# A nanobody against a bacterial HIT family protein

A tryptophan on a β-strand, close to a helix carrying two more, is the landmark of this site on a bacterial HIT family protein. The binder was a 118-residue nanobody (VHH), numbered sequentially along its chain. All structures and outcomes here were computed, and none was measured.

Target sequence: MKTFGNFDPRSIVAEDDLFTLIWDKYPVSPGHLLIVVKRPVARFQELTDNERSRLMHWMAWSTDHLYSTLQPKPDGINFGLNDGEAAGQTVGQLHFHMIPRYRGDAPDPRGGVRFVLPERARYW

Starting nanobody: QVKLEESGGGLVQAGGSLRLSCAASGRTSSLGLMGWFRQTPGKERELVAAIIGPYDTTHYADSVKGRFTISRDNAKSTVYLQMNSLKPEDTAVYYCAARSFFEPDLYWGPGTQVTVSS

The two are predicted to dock like this:
């Protein structure tokens, strides 16, 4: 699997010494954001404790800013990571997805992330 | 809305120095990128240097690394470009640019001419 390579600074939403935040190139929804680790590591277990803590900070920071700045304002967010090829990882550099959700964007949003396995997702 | 006002351009001899300043006004509390681009006639604007927040990570074009330094004041609404060891090739119109964290488009200043004579 390939990494992201270098980002054009104009495409960077925010960054620090450990992570770069970019818009997803193939957004699922308006405001679909990626939190990308700067080290060329692929798997969640390869993150340092410092990186894991900083990832949580970026999730919180991004949540606040997505709700306060996007128009229309999101009504919810799905959070997720594809860790490994079996989970659908296609890029060999860890990136955490934040997918804003909008009332009415799906006919029935129940299940959320359970639909990674659609035939087993329903519990109702 | 953000308004950008540049200063510090002018004529300088090769080997000399200039300091560009760009003050932002208006909605400045969420500026995620501030930076400098330059343009010569017949060419695209090219990135010279940028500061990307909230932790002020710096980026430089290869052609200016080691000679130019970008910085932002404590209030993060003014960006500076210290240009040392200037070369005739640095002659261009320099544009200040800025963007909020979650907006796709850059705001641009009117530009300031920098002319480096040999």
């Amino acid at each position: 699997m390939k990494t992201f390579g270098n980002f054009d600074p104009r495409s960077i939403v925010a960054e620090d010494d450990l992570f770069t935040l970019i818009w997803d190139k193939y957004p699922v929804s308006p405001g679909h954001l990626l939190i990308v680790v700067k080290r060329p590591v692929a798997r969640f277990q390869e993150l340092t404790d410092n990186e894991r803590s900083r990832l949580m900070h970026w999730m919180a920071w991004s949540t606040d800013h997505l709700y306060s700045t996007l128009q229309p304002k999101p009504d919810g967010i799905n959070f997720g990571l594809n860790d490994g090829e079996a989970a659908g990882q296609t890029v060999g550099q860890l990136h955490f997805h934040m997918i804003p959700r909008y009332r009415g964007d799906a006919p029935d949003p129940r299940g959320g992330v359970r639909f990674v396995l659609p035939e087993r997702a329903r519990y109702w | 809305q953000v308004k950008l006002e540049e200063s510090g351009g002018g004529l300088v001899q090769a080997g000399g120095s200039l300091r560009l300043s760009c003050a932002a006004s208006g909605r400045t509390s969420s500026l995620g990128l501030m930076g400098w681009f330059r343009q010569t006639p017949g060419k695209e604007r090219e990135l010279v240097a940028a500061i990307i927040g909230p932790y002020d990570t710096t980026h430089y074009a290869d052609s200016v690394k080691g000679r130019f330094t970008i910085s932002r004041d404590n209030a993060k609404s003014t960006v500076y470009l210290q240009m040392n060891s200037l070369k005739p090739e640095d002659t261009a119109v320099y544009y200040c640019a800025a963007r909020s964290f979650f907006e796709p488009d850059l705001y641009w200043g009117p530009g300031t001419q920098v002319t480096v004579s040999s």

Each variant was made from the running best, initially the starting nanobody, and compared with it. Mutations always refer to the binder.

## The proline edge and the aromatic patch

Leu33Arg replaced a CDR1 leucine that only grazed the target's Pro9 and Arg10. With arginine in the binder, predicted affinity fell sharply. No reliable bound arrangement emerged, perhaps because the mutation put a positive charge beside the target's own arginine.

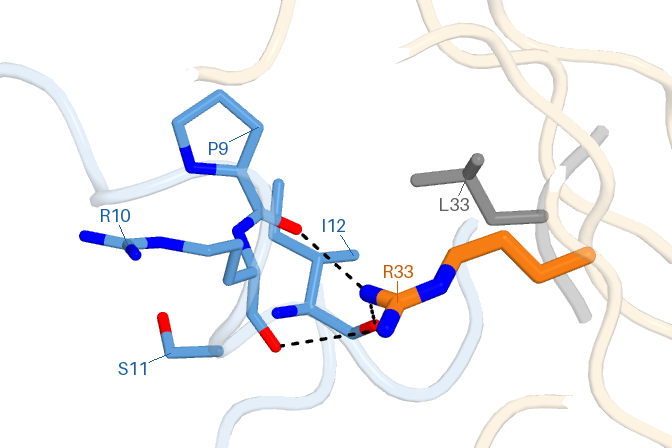
Leu33Arg near target Pro9, Arg10, Ser11 and Ile12, with the old side chain gray, the new one orange and target residues blue. The close-ups each come from a single predicted structure, whose polar contacts are dashed; the description keeps to bonds found in a majority of the models.

Ile52Ala + Phe102Trp altered two well-connected residues. In CDR2, Ile52 lay against the target's Pro9, Ile12, Ala14 and Glu15; in CDR3, Phe102 sat in a pocket of target Val13, Trp23, Leu33, Trp61, His65 and Leu66. The variant was predicted to bind far less avidly than the running best and could not be placed with confidence. Alanine may have left a gap, or tryptophan crowded the pocket.

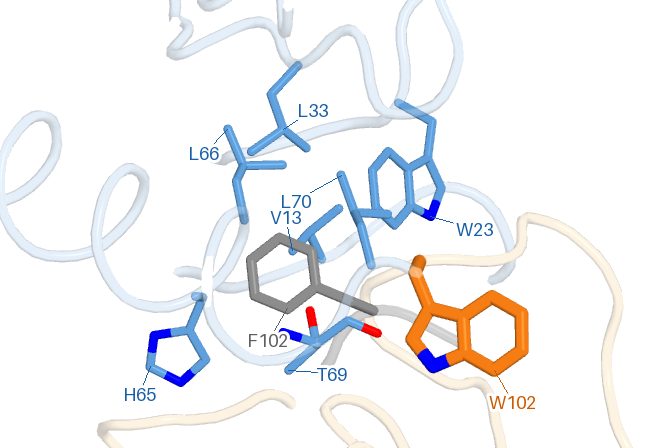
Phe102Trp among target Val13, Trp23, Leu33, His65 and Leu66.

Ile52Phe + Tyr55Ile changed the same isoleucine and a CDR2 tyrosine that rested on target Asp16 and Trp58. By prediction, this variant bound much less strongly, with no dependable pose. A ring at position 52 may have been too bulky, though the loss of the tyrosine could also have contributed.

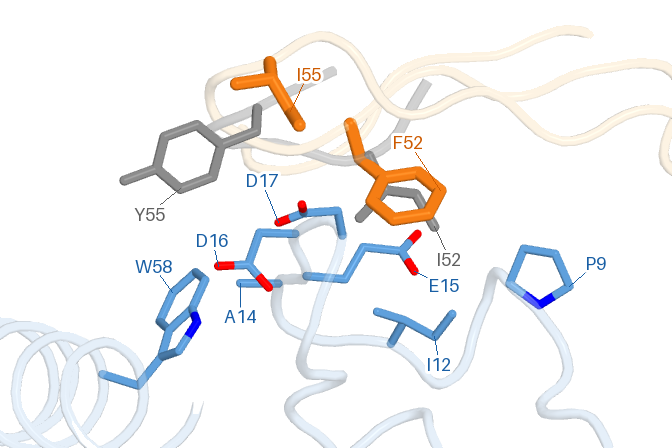
Ile52Phe + Tyr55Ile, overlaid on the earlier pose, near target Ile12, Glu15, Asp16 and Trp58.

Arg99His replaced a CDR3 arginine that hydrogen-bonded to the target backbone at Arg10 and Ile12. Introduced into this binder, it was a major setback for modelled binding, and the pose became uncertain. Arginine offers several hydrogen-bond donors at the end of a long arm, and histidine was probably too short to reach the same carbonyls.

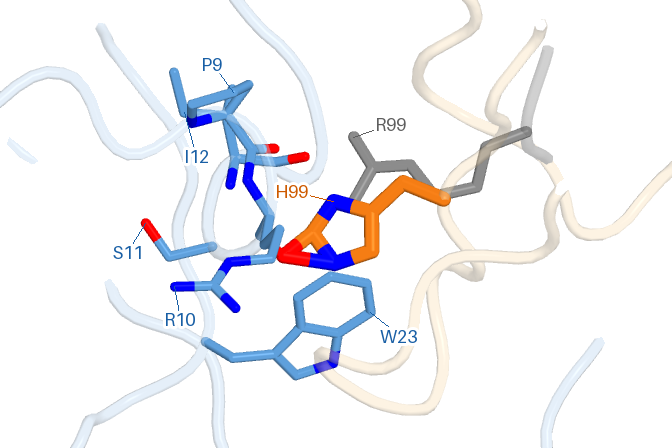
Arg99His near target Pro9, Arg10, Ile12 and Trp23.

Phe101Met + Phe102Leu removed both CDR3 phenylalanines, the first lying on target Val13, Ala14 and Trp61, the second in the pocket. Predicted engagement of the target waned drastically, leaving no trustworthy complex. Both replacements were hydrophobic, which suggested that shape or aromaticity mattered in at least one of these positions.

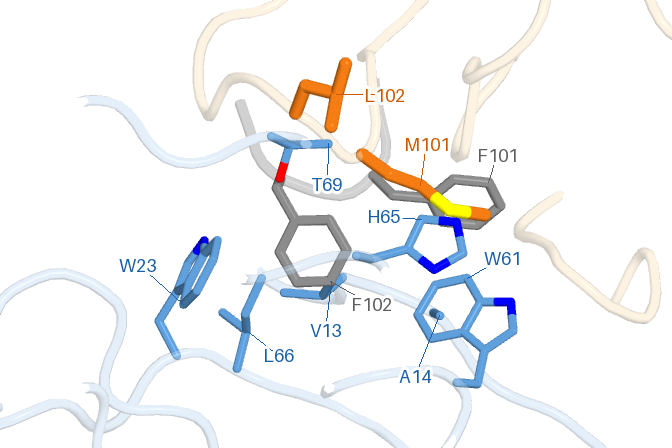
Phe101Met + Phe102Leu, overlaid on the earlier pose, near target Val13, Trp23, Trp61 and His65.

## CDR1 and the acidic loop

Leu33Phe returned to the binder leucine at the fringe of target Pro9 and Arg10. The mutation was predicted to favor complex formation, and it was carried forward in a new running best. The phenylalanine still only brushed those same residues, so the contacts did not explain the gain. A flat, uncharged ring might simply suit a proline neighbor.

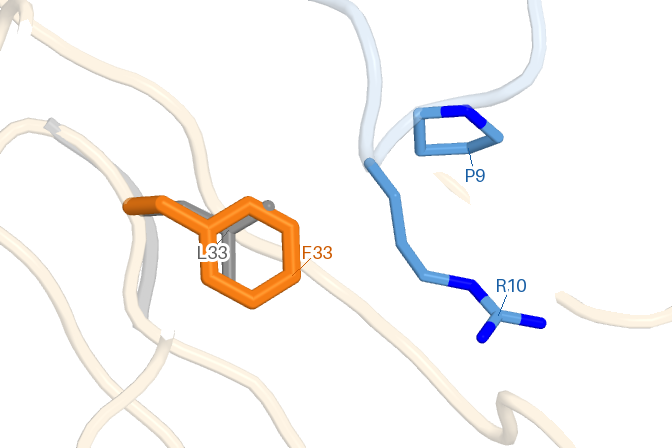
Leu33Phe beside target Pro9 and Arg10.

Tyr55Gln + Thr57Ile changed the CDR2 tyrosine on target Asp16 and Trp58, together with a threonine on target Glu15. When this pair went in, computed affinity rose, and the running best now carried both mutations along with Phe33. Gln55 gave up Trp58 but lay against the target's Asp16 and Asp17, hydrogen-bonding to the backbone of the latter. Ile57 kept Glu15 and added Asp16. A neutral amide plausibly suited this acidic loop, and isoleucine offered more packing surface, but neither could be credited alone.

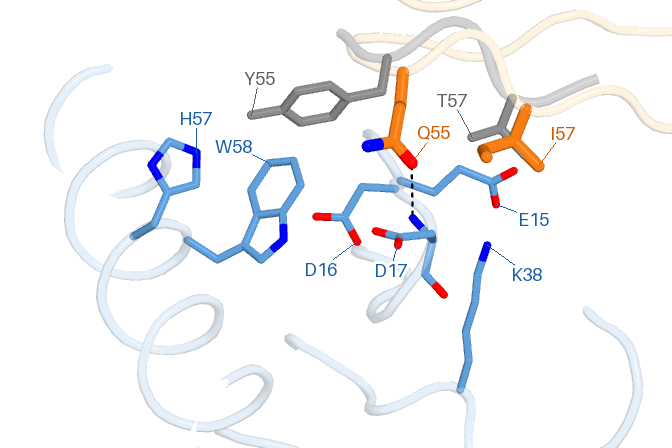
Tyr55Gln + Thr57Ile near target Glu15, Asp16, Asp17 and Trp58.

## Along the target strand

Arg99His + Phe102Leu replaced the arginine bonded to the target backbone and the pocket phenylalanine, which by now also reached target Thr69. The variant was expected to bind far less avidly than the running best, and no convincing pose was found. Arg99His had been damaging alone, so this said little about the leucine.

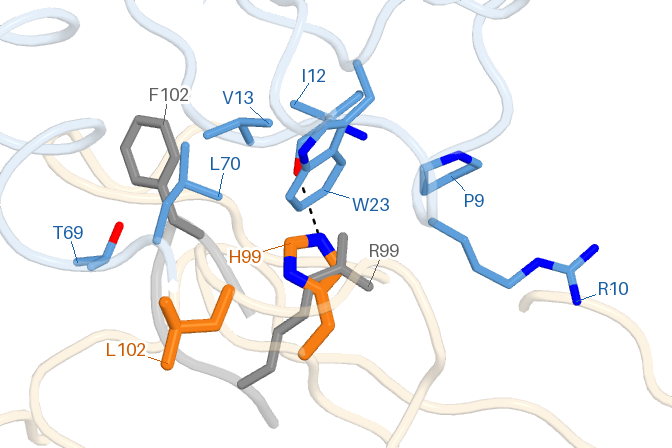
Arg99His + Phe102Leu near target Arg10, Ile12, Val13 and Trp23.

Ile52Ala, this time alone, trimmed the side chain that spanned target Pro9, Ile12, Ala14 and Glu15. In the prediction it bound much less strongly and had no well-defined position on the target. A methyl group probably could not cover this largely nonpolar surface. The alanine could therefore account for the earlier result with Phe102Trp, leaving the tryptophan's own effect unknown.

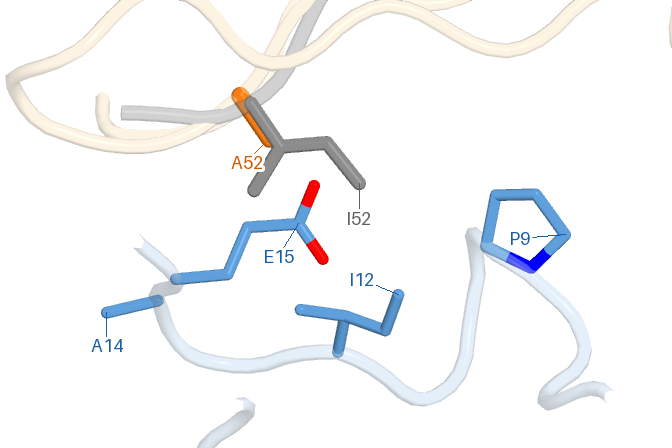
Ile52Ala, overlaid on the earlier pose, with target Pro9, Ile12, Ala14 and Glu15.

His59Tyr exchanged a CDR2 histidine that leaned on target Pro9 and hydrogen-bonded to Glu15. It was a severe setback for predicted binding, with no credible complex. Tyrosine can also donate a hydrogen bond, but its hydroxyl lies farther out, so it may have overshot the glutamate.

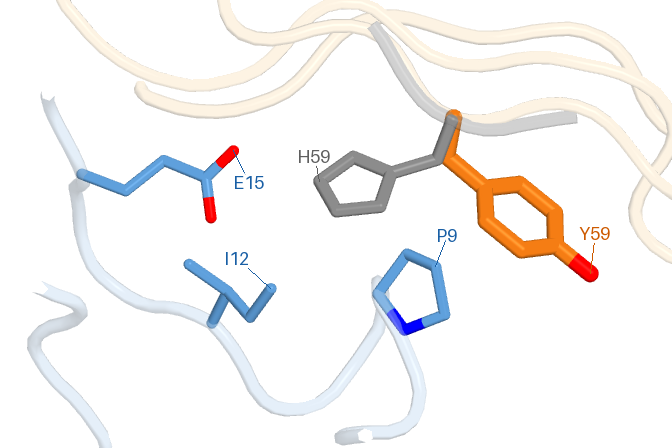
His59Tyr, overlaid on the earlier pose, with target Pro9, Ile12 and Glu15.

Pro54Arg + Phe101Leu changed two binder residues facing the helix tryptophans: Pro54 lay on target Trp58, and Phe101 now on target Ala14 and Trp61. Modelled engagement dropped steeply, and the binder could not be confidently positioned. Ring-against-ring packing was presumably lost at both sites, although their shares could not be separated.

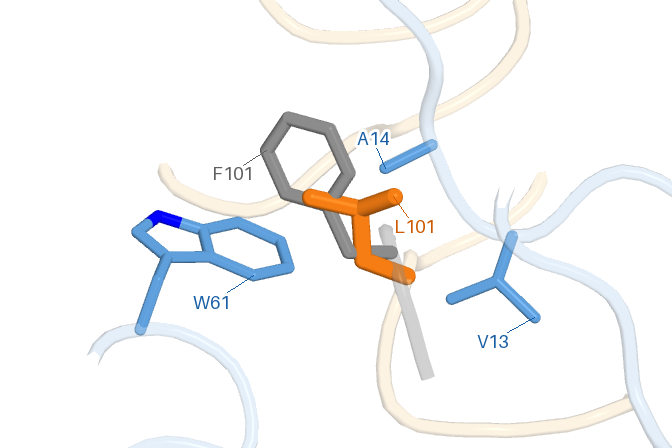
Phe101Leu, overlaid on the earlier pose, with target Val13, Ala14 and Trp61.

## The CDR3 pocket and the CDR2 loop

Phe102Leu isolated the residue enclosed by target Val13, Trp23, Leu33, Trp61, His65, Leu66 and Thr69. It was predicted to disfavor complex formation strongly. Here a pose survived, and it was informative: the leucine kept the other contacts but lost target Leu33 and Trp61. The pocket apparently needed the reach and flat face of the phenyl ring.

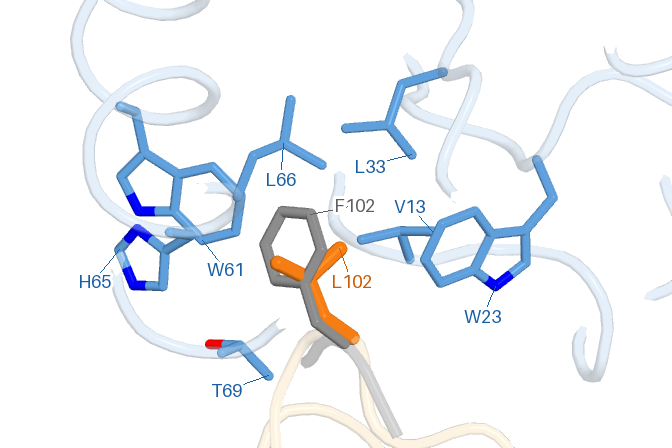
Phe102Leu among target Val13, Trp23, Leu33, Trp61, His65, Leu66 and Thr69.

Ile52Gln + Ile57Leu replaced both CDR2 isoleucines, one on the target's Pro9 and nearby strand, the other on its Glu15 and Asp16. With these in the binder, predicted affinity fell a long way and no reliable pose remained. Glutamine may have been too polar for the surface under position 52, and both mutations removed β-branching, which could have loosened the loop.

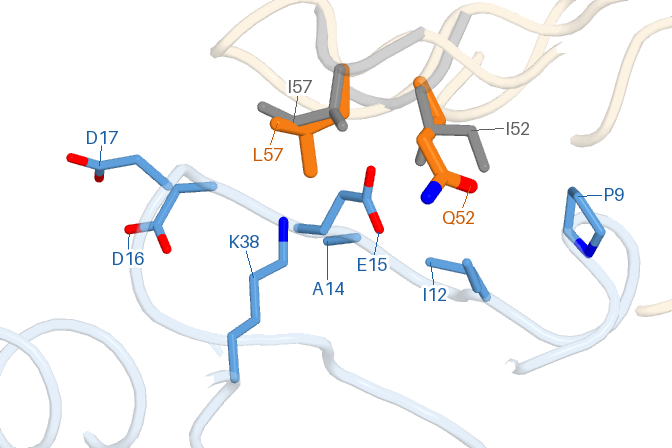
Ile52Gln + Ile57Leu, overlaid on the earlier pose, near target Pro9, Ile12, Glu15 and Asp16.

Gly53Leu added a side chain where the binder's backbone hydrogen-bonded to that of target Glu15. The variant was predicted to bind far less avidly than the running best, without a settled pose. Glycine permits backbone angles that leucine disfavors, so the loop may have lost the shape needed for that bond.

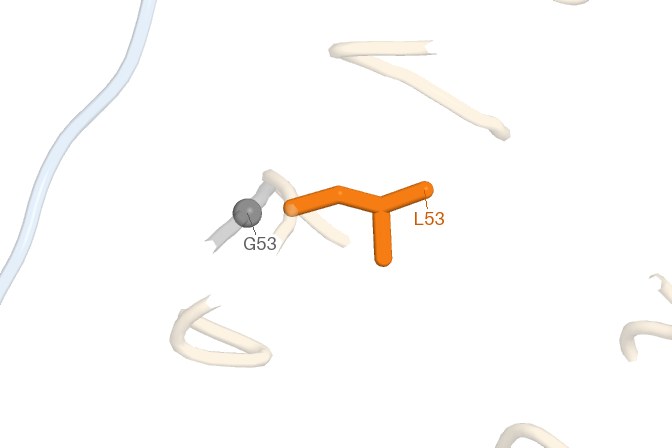
Gly53Leu, overlaid on the earlier pose, with no target residue close enough to be drawn.

Ile52Leu + Pro54Leu altered the isoleucine over target Ile12 and Ala14 and the proline on target Trp58. This variant probably bound much less strongly, as modelled, and its placement was unreliable. Leucine kept the size of isoleucine but moved its branch, and it lacked the backbone restraint of proline; either could have upset CDR2.

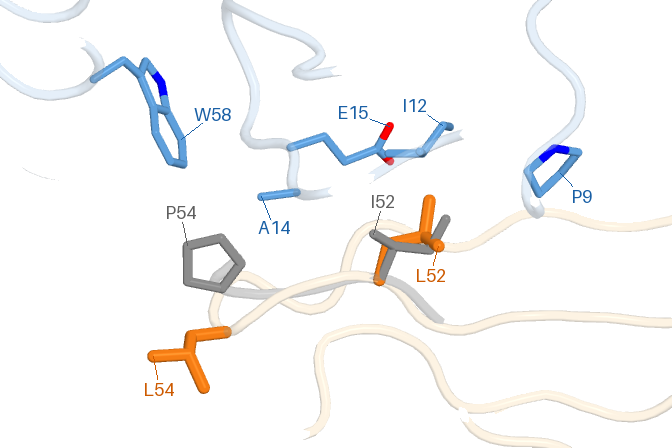
Ile52Leu + Pro54Leu, overlaid on the earlier pose, near target Ile12, Ala14, Glu15 and Trp58.

## The flanks of the strand and the helix face

Ile52Val + Gln55Ser shortened the isoleucine on target Pro9, Ile12, Ala14 and Glu15 and the glutamine on target Asp16 and Asp17. The pair was roughly neutral for predicted binding and was not carried forward. Val52 kept only Ile12 and Glu15, and Ser55 only Asp16, while the binder's Phe33 gained packing against target Arg10, perhaps in compensation. Valine, a β-branched hydrophobe like isoleucine, may have preserved the essential shape. The hydrogen bond to target Asp17 appeared dispensable, at least in this combination.

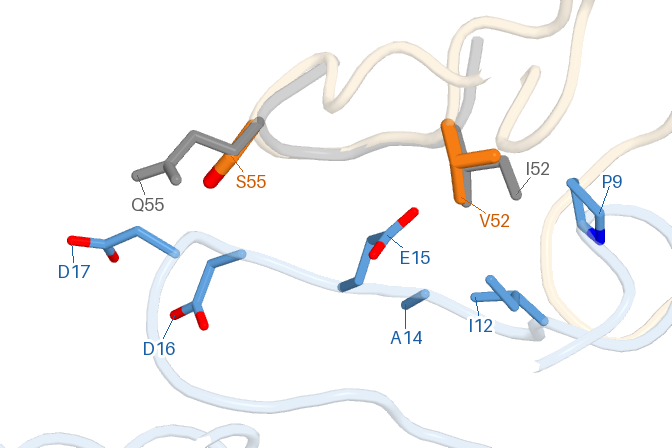
Ile52Val + Gln55Ser near target Ile12, Glu15, Asp16 and Asp17.

Phe33Tyr + Phe102Glu changed the CDR1 ring, which in the running best now rested on target Pro9, and the CDR3 ring in the pocket. Computed engagement weakened greatly, and no confident complex formed. Burying a carboxylate among mostly nonpolar residues seemed the likelier cause, but the tyrosine was not tested separately.

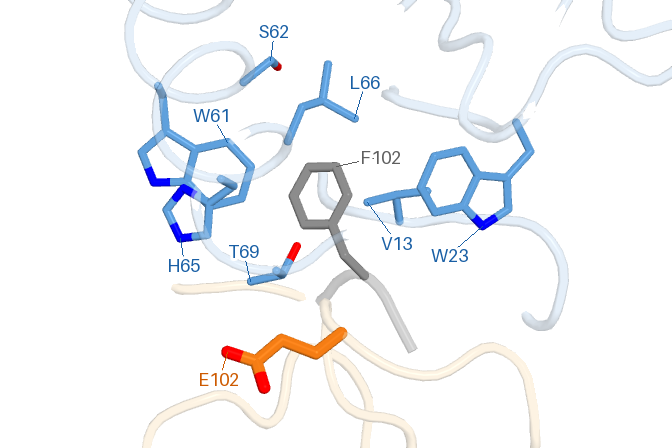
Phe102Glu, overlaid on the earlier pose, among target Val13, Trp23, Trp61, His65 and Leu66.

Pro54Val replaced only the proline lying on target Trp58. It was predicted to disfavor complex formation heavily, again with no dependable pose. Valine is similar in size and also nonpolar, so proline's ring and backbone restraint were probably what counted. That would also fit the paired variants with arginine or leucine here.

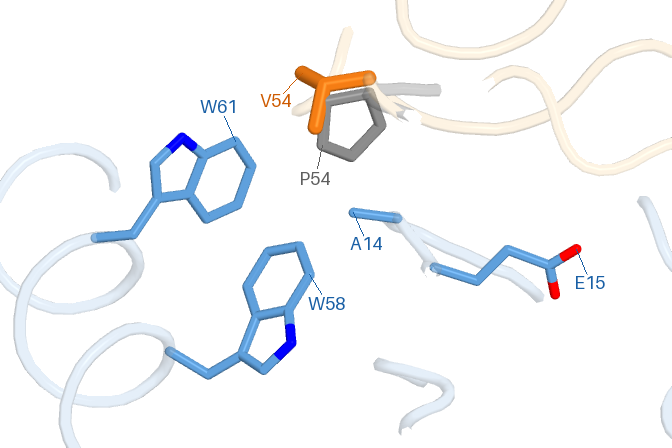
Pro54Val, overlaid on the earlier pose, near target Ala14, Glu15, Trp58 and Trp61.

## What the target wants

The best design overall was Leu33Phe + Tyr55Gln + Thr57Ile. It was predicted to bind better than the starting nanobody, with moderate confidence in the modelled interface.

Final nanobody: QVKLEESGGGLVQAGGSLRLSCAASGRTSSLGFMGWFRQTPGKERELVAAIIGPQDITHYADSVKGRFTISRDNAKSTVYLQMNSLKPEDTAVYYCAARSFFEPDLYWGPGTQVTVSS

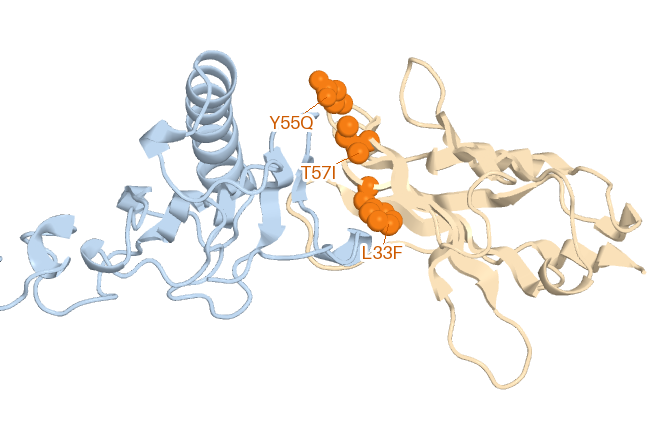
The whole final complex, with the target pale blue, the binder pale orange and the side chains that differ from the start shown as orange spheres.

In CDR3, the predictions favored phenylalanine at binder position 102, filling the pocket around target Trp23 and Trp61, and arginine at 99, reaching the target backbone at Arg10 and Ile12. Phe101 also seemed worth keeping, though it was only ever changed in pairs.

In CDR2, they favored a β-branched hydrophobe at 52, Gly53 for the backbone bond to target Glu15, Pro54 against target Trp58, and His59 as a hydrogen-bond partner for Glu15. The predicted gains came at the margins: phenylalanine at binder position 33 beside target Pro9, and glutamine at 55 together with isoleucine at 57 along the acidic loop. The framework's Phe37 and Leu47, on target Arg10 and Pro9 respectively, were never varied.

The predictions argued against arginine at binder position 33, alanine at 52, a bulky side chain at 53, loss of the proline at 54, tyrosine at 59, histidine at 99 and leucine at 102. Across this core, keeping a residue's general chemistry was seldom enough, and the modelled interface appeared to need its shape and reach as well.